# Mutating a minibinder against Cx9C motif-containing protein 4

Our target was mitochondrial Cx9C motif-containing protein 4, from leotiomyceta.

Target sequence: MGEMEKDLQTDPPCHPRACAIQNCIQRNNYNEEKCRKEVDALYECCNAFYEKQGVNASTVSCPKYSLLKLKMQQRAKGIS

Starting binder: SEEEYESILTEKEIEEFQDLALKYAKELDSSTSLIALFTVNHHPLSNFIAKNPTKEVYKEFEKNAKEQGLSKKEAKARMKMLKKLVKIVKAKQ

Folding the sequences together gives this model.
């Protein structure tokens, strides 16, 4: 089972990736831009969560689907 | 831990901020700076606001906006959302 599949099966789903962001942000004086890799890793897990569970599902680890999709689209354009 | 499941904000307040972030992302065509505000449901920004004087929070965010090279419109939108969040978090202390 790959690393993504493991993180989708935690309680709540994607929990380890949310924790990684929290730790990174605390280490970096709450400067989210220094934690871009951790944020992107969470977005990947959250996208997989919604693909698997449906866009009306929820987990405390993830933004709502419409915001996730917009941010991922903006990231793909290089907007950050 | 159980702290990671609870927010200083209610579910309604979190949804309101995510809706506002979505609005600005659509209006500005480039709203990457709003990502910090929508992650409030993971509690790192709310905790920073709760543990620091308001002047220090604003100073740090202004510094971070300059370091990221945000446009004037993006920096303004980000600061407006930050001020709203600061008001809510400080009122709950």
């Amino acid at each position: 089972m790959g690393e993504m599949e493991k993180d989708l099966q935690t309680d709540p789903p994607c929990h380890p990736r949310a924790c990684a962001i929290q730790n990174c942000i605390q280490r970096n004086n709450y400067n989210e831009e220094k934690c871009r890799k951790e944020v992107d890793a969470l977005y990947e897990c959250c996208n997989a969560f919604y693909e698997k569970q449906g866009v009306n599902a929820s987990t405390v680890s993830c933004p709502k689907y419409s915001l996730l999709k917009l941010k991922m689209q903006q990231r793909a354009k290089g907007i950050s | 831990s159980e702290e990671e499941y609870e927010s200083i904000l209610t579910e309604k307040e979190i949804e309101e901020f995510q809706d506002l972030a979505l609005k600005y992302a659509k209006e500005l065509d480039s709203s990457t700076s709003l990502i910090a505000l929508f992650t409030v449901n993971h509690h790192p920004l709310s905790n920073f606001i709760a543990k620091n004087p308001t002047k220090e929070v604003y100073k740090e965010f202004e510094k971070n906006a300059k370091e990221q090279g945000l446009s004037k419109k993006e920096a303004k939108a980000r600061m407006k959302m930050l001020k709203k969040l600061v008001k809510i978090v400080k009122a709950k202390q």

All structures and binding effects here were predicted by computer rather than measured.

## 1. Ser1Leu and Ser31Thr

The starting binder was our first template, meaning the best design so far. Its loop residue Ser1 had no steady target contact, while Ser31's backbone hydrogen-bonded to target Lys71.

The predicted outcome was no real change in binding, so the template stayed. Leu1 found no partner, and Thr31 kept the bond, presumably because it needed only backbone.

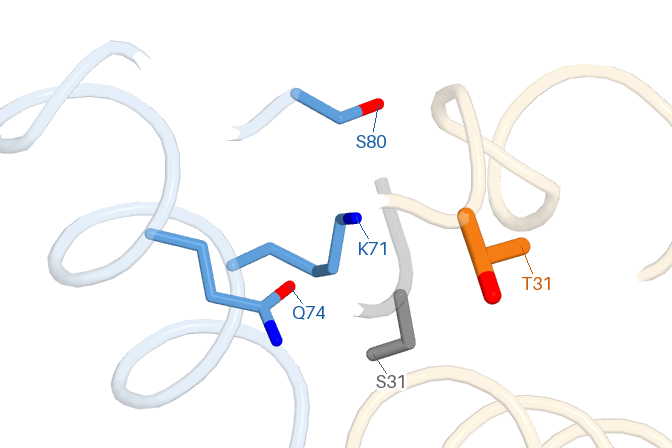
Ser31Thr near target Lys71, with the old side chain gray, the new one orange and target residues blue. Dashes in these pictures mark polar contacts in a single prediction; some don't hold up in repeat predictions, and the text doesn't count them.

## 2. Gln18Glu, Leu34Phe and Ile35Asp

In helix 1, Gln18 touched target Pro63, Lys64 and Leu67. In helix 2, Leu34 lacked a partner and Ile35 rested against target Lys71.

Carrying these mutations, the binder was predicted to bind far better and became the template. It shifted position, with Glu18 still on target Lys64 and Phe34 grazing target Glu32. Asp35 formed a salt bridge with target Lys71, a plausible contributor, though never tested alone.

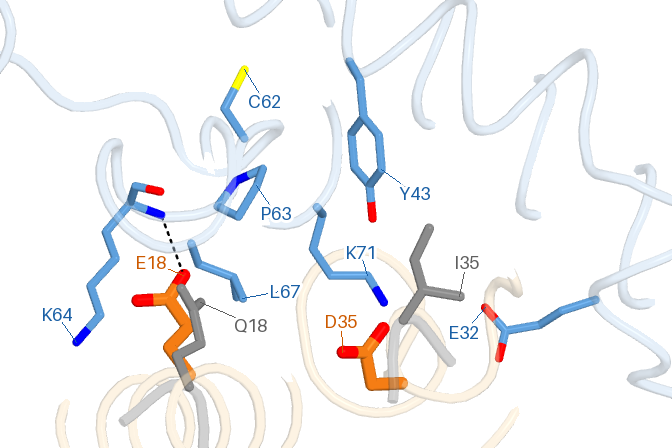
Gln18Glu and Ile35Asp with target Lys64 and Lys71.

## 3. Glu15Asp, Ser31Pro and Asn41Ala

Glu15, in helix 1, had no steady partner. Ser31's backbone now bonded to target Arg36, and Asn41, in helix 2, touched target Ile21.

The modelled complex bound more tightly, and all three mutations were kept. Asp15 paired with target Lys64, Pro31 met target Arg75 and Gly78, and Ala41 made only light contacts. The added salt bridge and a stiffer loop may both have helped.

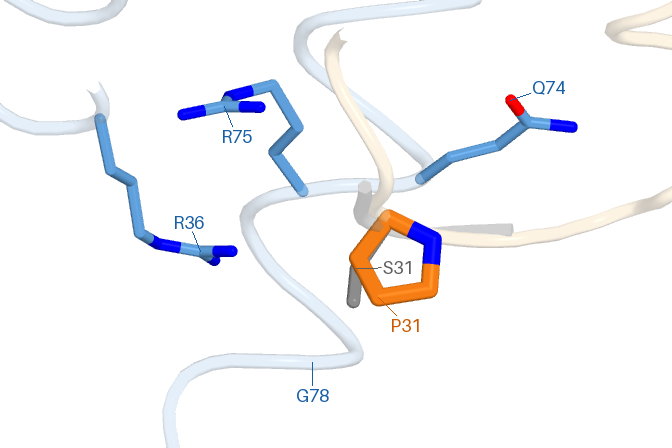
Ser31Pro with target Arg36, Arg75 and Gly78.

## 4. Tyr5Gln, Ser30Tyr and Gln68His

In the loops, Tyr5 grazed target Gln22, and Ser30 target Lys71 and Gln74. Gln68, in helix 3, engaged target Asn31 and Glu33.

The computed outlook was strongly negative. Gln5 lost contact, Tyr30 remained peripheral, and His68 hydrogen-bonded to both former partners. These contacts explained little, although binder Asp29's lost bond to target Gln74 may have mattered.

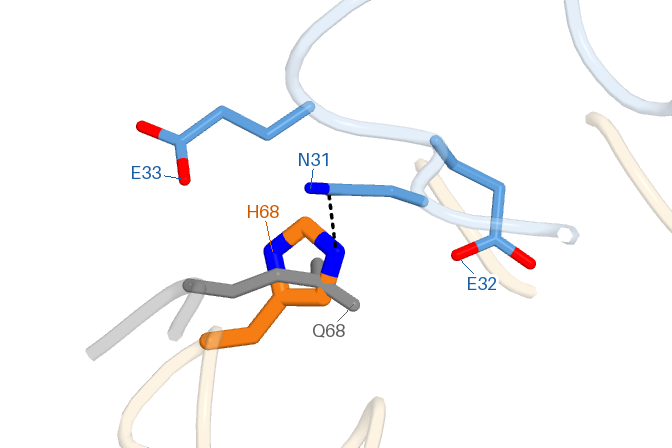
Gln68His beside target Asn31 and Glu33.

## 5. Glu2Met, Ala25Glu and Leu37Val

Near the binder's tip, Glu2 touched target His15. Ala25, in helix 1, sat against target Leu70, and Leu37, in helix 2, against target Ile25 and Tyr30.

The outcome was a large predicted loss of binding. Met2 disengaged and Val37 missed target Tyr30, although Glu25 gained a salt bridge to target Lys71. Lost packing, or charge beside a leucine, may have outweighed that gain.

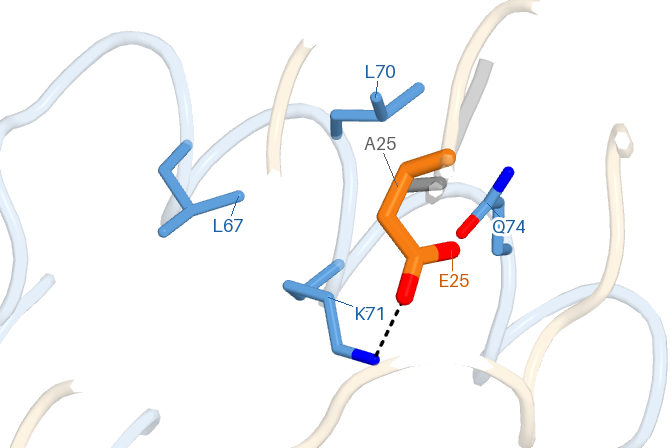
Ala25Glu with target Leu70 and Lys71.

## 6. Leu22Gly, Asp35Tyr and Pro44Ser

Leu22, in helix 1, covered target Ser66, Leu67 and Leu70. In helix 2, Asp35 bonded to target Tyr43 and Lys71, and Pro44 touched target Gln22.

With these mutations, the binder was expected to bind far worse. Ser44 added hydrogen bonds, but Gly22 hardly reached the target and Tyr35 lost the salt bridge. The missing packing and charge probably cost more than serine supplied.

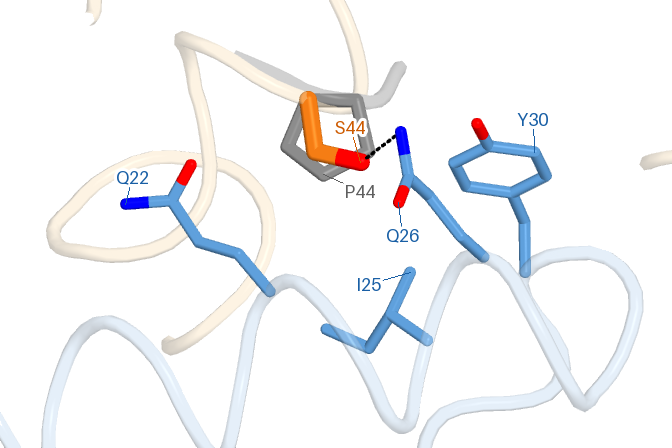
Pro44Ser with target Gln22 and Gln26.

## 7. Asp35Gly, Leu45Phe and Phe48Trp

Along helix 2, Asp35 held target Tyr43 and Lys71, while Leu45 lightly and Phe48 more fully contacted target Tyr30.

The modelled complex bound far less tightly. The binder shifted, and both new rings met target Tyr30, but Gly35 lost aspartate's bonds. Glycine may also have loosened the helix.

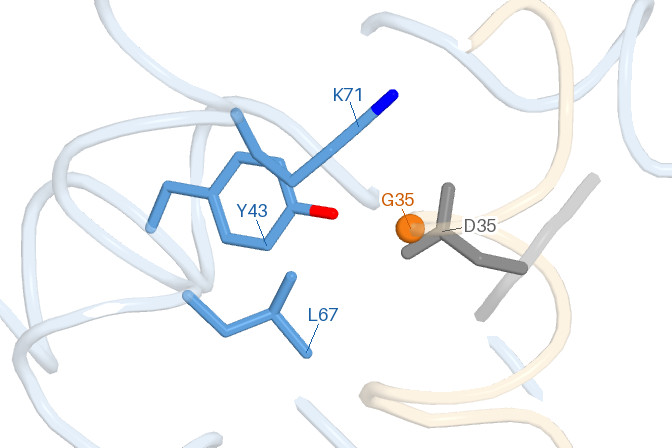
Asp35Gly with target Tyr43 and Lys71.

## 8. Asp29His and Pro44Tyr

The binder's loop residue Asp29 hydrogen-bonded to target Gln74, and Pro44 lay against target Gln22.

The predicted outlook was sharply negative. Tyr44 extended to target Gln26 and Tyr30, but His29 only brushed the target, and binder Pro31 lost its backbone bond. A disturbed loop seemed a reasonable explanation.

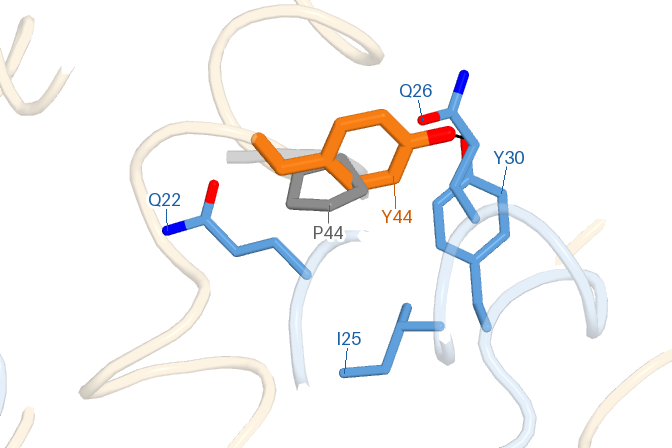
Pro44Tyr with target Gln22, Gln26 and Tyr30.

## 9. Lys26Arg and Asp29Asn

Lys26, in helix 1, skimmed target Leu70 and Gln74, the latter being binder Asp29's hydrogen-bond partner.

The computed outcome was a large loss of binding. No reliable arrangement of the complex emerged, so contacts could not explain why such modest substitutions fared so badly.

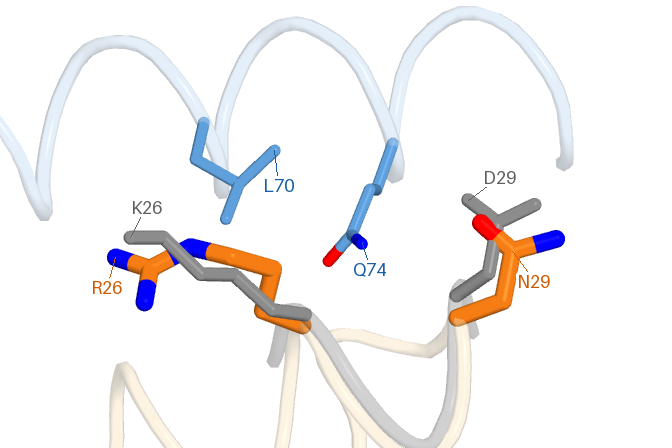
Asp29Asn and Lys26Arg, overlaid on the template's pose, near target Leu70 and Gln74.

## 10. Asp19Tyr, Pro31Val and Glu67Met

Asp19, in helix 1, paired with target Lys64, and Pro31 held target Arg75 and Gly78. Glu67, in helix 3, grazed target Asn31.

Carrying this set, the binder was predicted to bind far worse. Tyr19 lost contact, Val31 moved to target Gln74, and Met67 stayed marginal. The broken salt bridge and rearranged loop were both suspects.

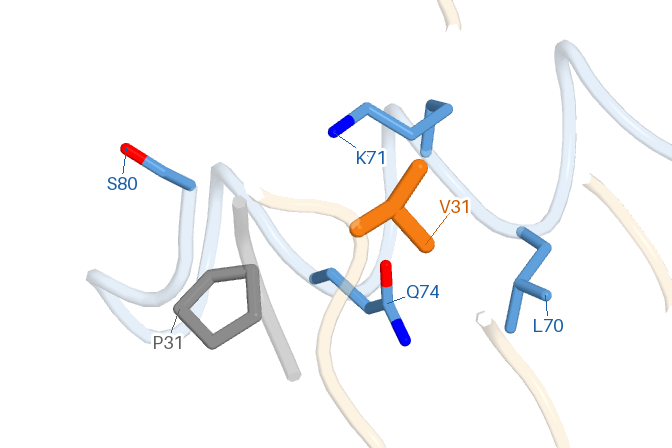
Pro31Val near target Gln74, with the old binder overlaid on the new pose.

## 11. Ser33Ala and Leu37Ile

In helix 2, Ser33 hydrogen-bonded to target Glu33 and Arg75, while Leu37 leaned on target Ile25 and Tyr30.

The complex was expected to bind far less tightly, and its geometry was uncertain. Removing serine's hydroxyl or putting a beta-branched residue in the helix could have hurt, but that remained speculation.

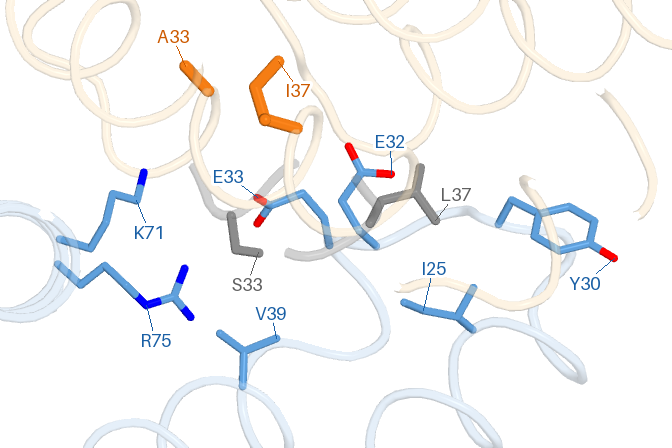
Ser33Ala and Leu37Ile, overlaid on the template's pose, near target Ile25, Glu33 and Arg75.

## 12. Leu22Met and Asn64Tyr

Leu22 nestled against target Ser66, Leu67 and Leu70, and Asn64, in helix 3, bonded to target Asn29's backbone.

The modelled outlook was strongly negative. The binder could not be placed with confidence, leaving the cause open.

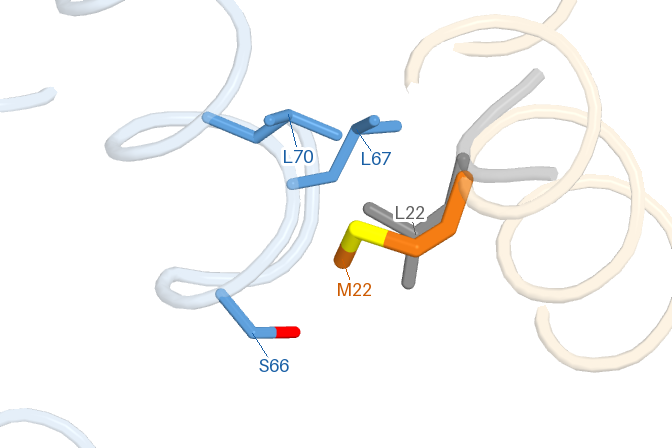
Leu22Met with target Ser66, Leu67 and Leu70.

## 13. Glu18Gln and Pro44Leu

The template was still variant 3. Its Glu18 touched target Pro63, Lys64 and Leu67, and its Pro44 touched target Gln22.

The outcome was a predicted gain in binding, and this variant became the template. The restored Gln18 kept target Pro63 and Lys64, while Leu44 spread across target Gln22, Ile25, Gln26 and Tyr30. Broader hydrophobic packing plausibly helped, though the two mutations were not separated.

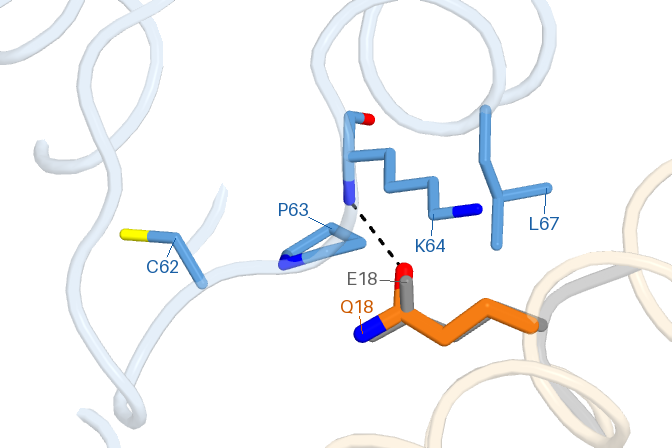
Glu18Gln with target Pro63, Lys64 and Leu67.

## 14. Glu2Ser, Pro31Asp and Val40Gln

Glu2 bonded to target His15, and Pro31 to target Arg75. Val40, in helix 2, lay against target Ala18 and Leu42.

So mutated, the binder was computed to bind far worse. It shifted, Ser2 and Asp31 disengaged, and Gln40 bonded to target Gln22. Lost loop bonds and a polar group at a hydrophobic patch were likely costs.

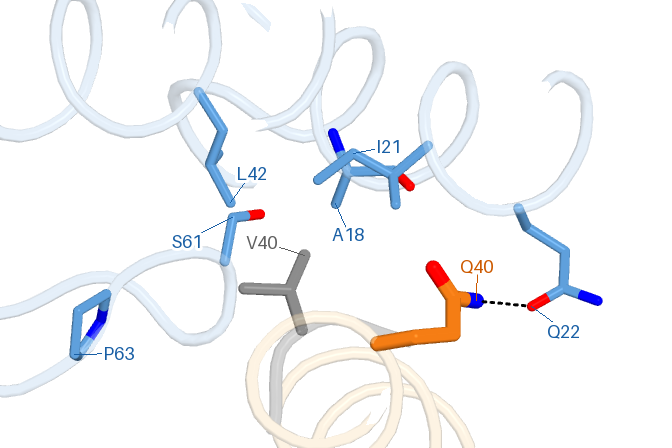
Val40Gln with target Ala18, Gln22 and Leu42.

## 15. Pro31Ser, Ser33Pro and Phe34Thr

Binder Pro31 and Ser33 bonded to target Arg75, with Ser33 also holding target Glu33. Phe34 rested on target Glu32.

The predicted complex bound far less tightly. Ser31's backbone turned to target Arg36, Pro33 packed without hydrogen bonds, and Thr34 made little contact. Proline has neither a hydroxyl nor a backbone NH, which probably contributed.

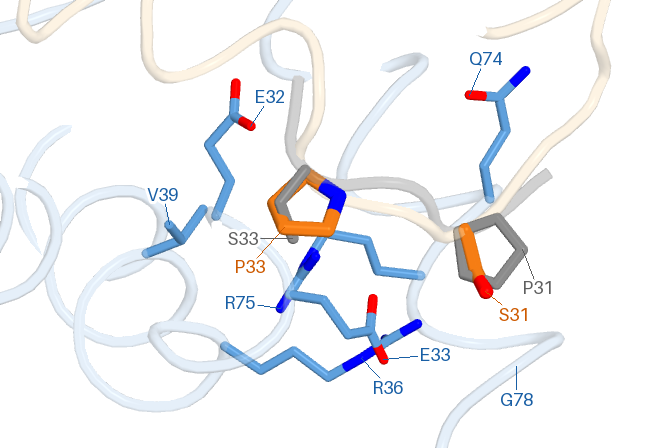
Ser33Pro and Pro31Ser with target Glu33, Arg36 and Arg75.

## 16. Pro31Ser and Ser33Lys

Again, Pro31 lay against target Arg75 and Gly78, and Ser33 linked target Glu33 and Arg75.

The computed outlook was heavily negative. Both new residues touched only target Ser80, and neighbouring backbone bonds vanished. Lysine may have been too long to replace serine's bonds, although losing proline could also have mattered.

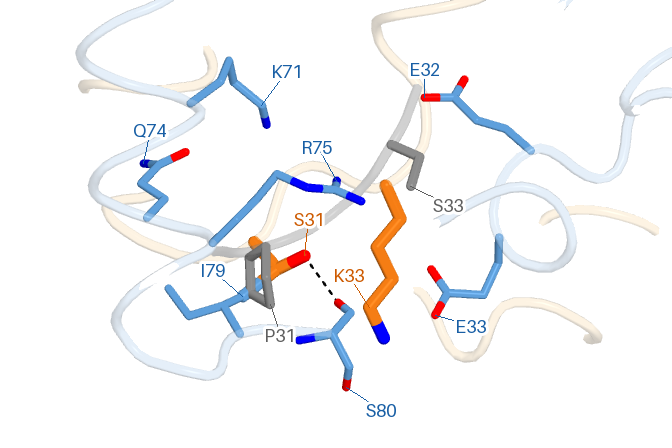
Ser33Lys and Pro31Ser with target Glu33, Arg75 and Ser80.

## 17. Phe48Ile and Gln68Lys

Binder Phe48 pressed against target Tyr30, and Gln68 hydrogen-bonded to target Asn31 and Glu32.

The predicted outcome was a large loss of binding. Ile48 still met target Tyr30, which Lys68 merely brushed. Losing the amide's bonds or the aromatic pairing may have been responsible.

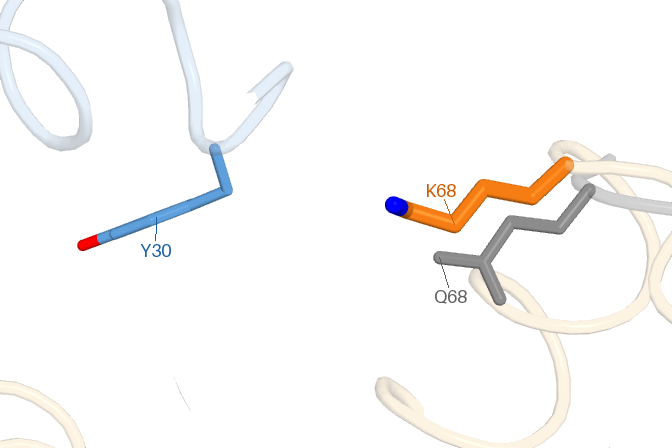
Gln68Lys near target Tyr30, with the old binder overlaid on the new pose.

## What the predictions favored

Variant 13 was best overall, with a confidently modelled interface and far better predicted binding than the start. It carried Glu15Asp, Ser31Pro, Leu34Phe, Ile35Asp, Asn41Ala and Pro44Leu.

Final binder: SEEEYESILTEKEIDEFQDLALKYAKELDSPTSFDALFTVAHHLLSNFIAKNPTKEVYKEFEKNAKEQGLSKKEAKARMKMLKKLVKIVKAKQ

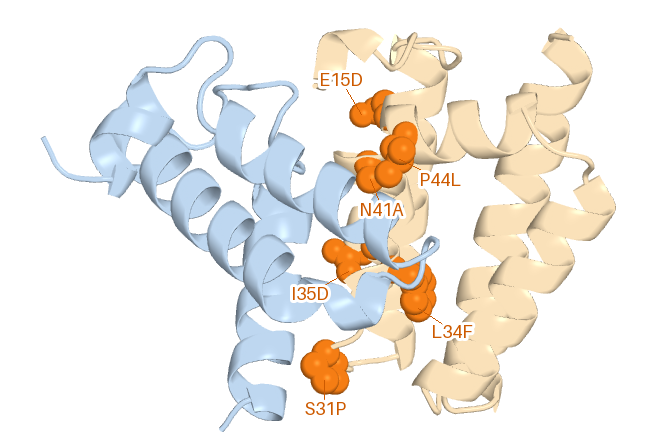
The final complex, with the target pale blue, the binder pale orange and side chains differing from the start as orange spheres.

Because mutations came in groups, each position's preference was an inference. The predictions favored binder acids facing target lysines: Asp35 at Lys71, and Asp15 and Asp19 at Lys64. They also favored hydrophobic packing, with Leu22 on target Leu67, Val40 on target Ala18 and Leu42, and Leu37, Leu44 and Phe48 around target Ile25 and Tyr30. Hydrogen bonds completed the fit, from a rigid Pro31 and a small polar Ser33 near target Arg75, and from the amides Asn64 and Gln68 near target Asn31.

The predictions disfavored variants that replaced binder Asp29, Pro31, Ser33 or Asp35, or altered Leu22 or Leu37. New contacts were generally a poor trade for disturbing those positions.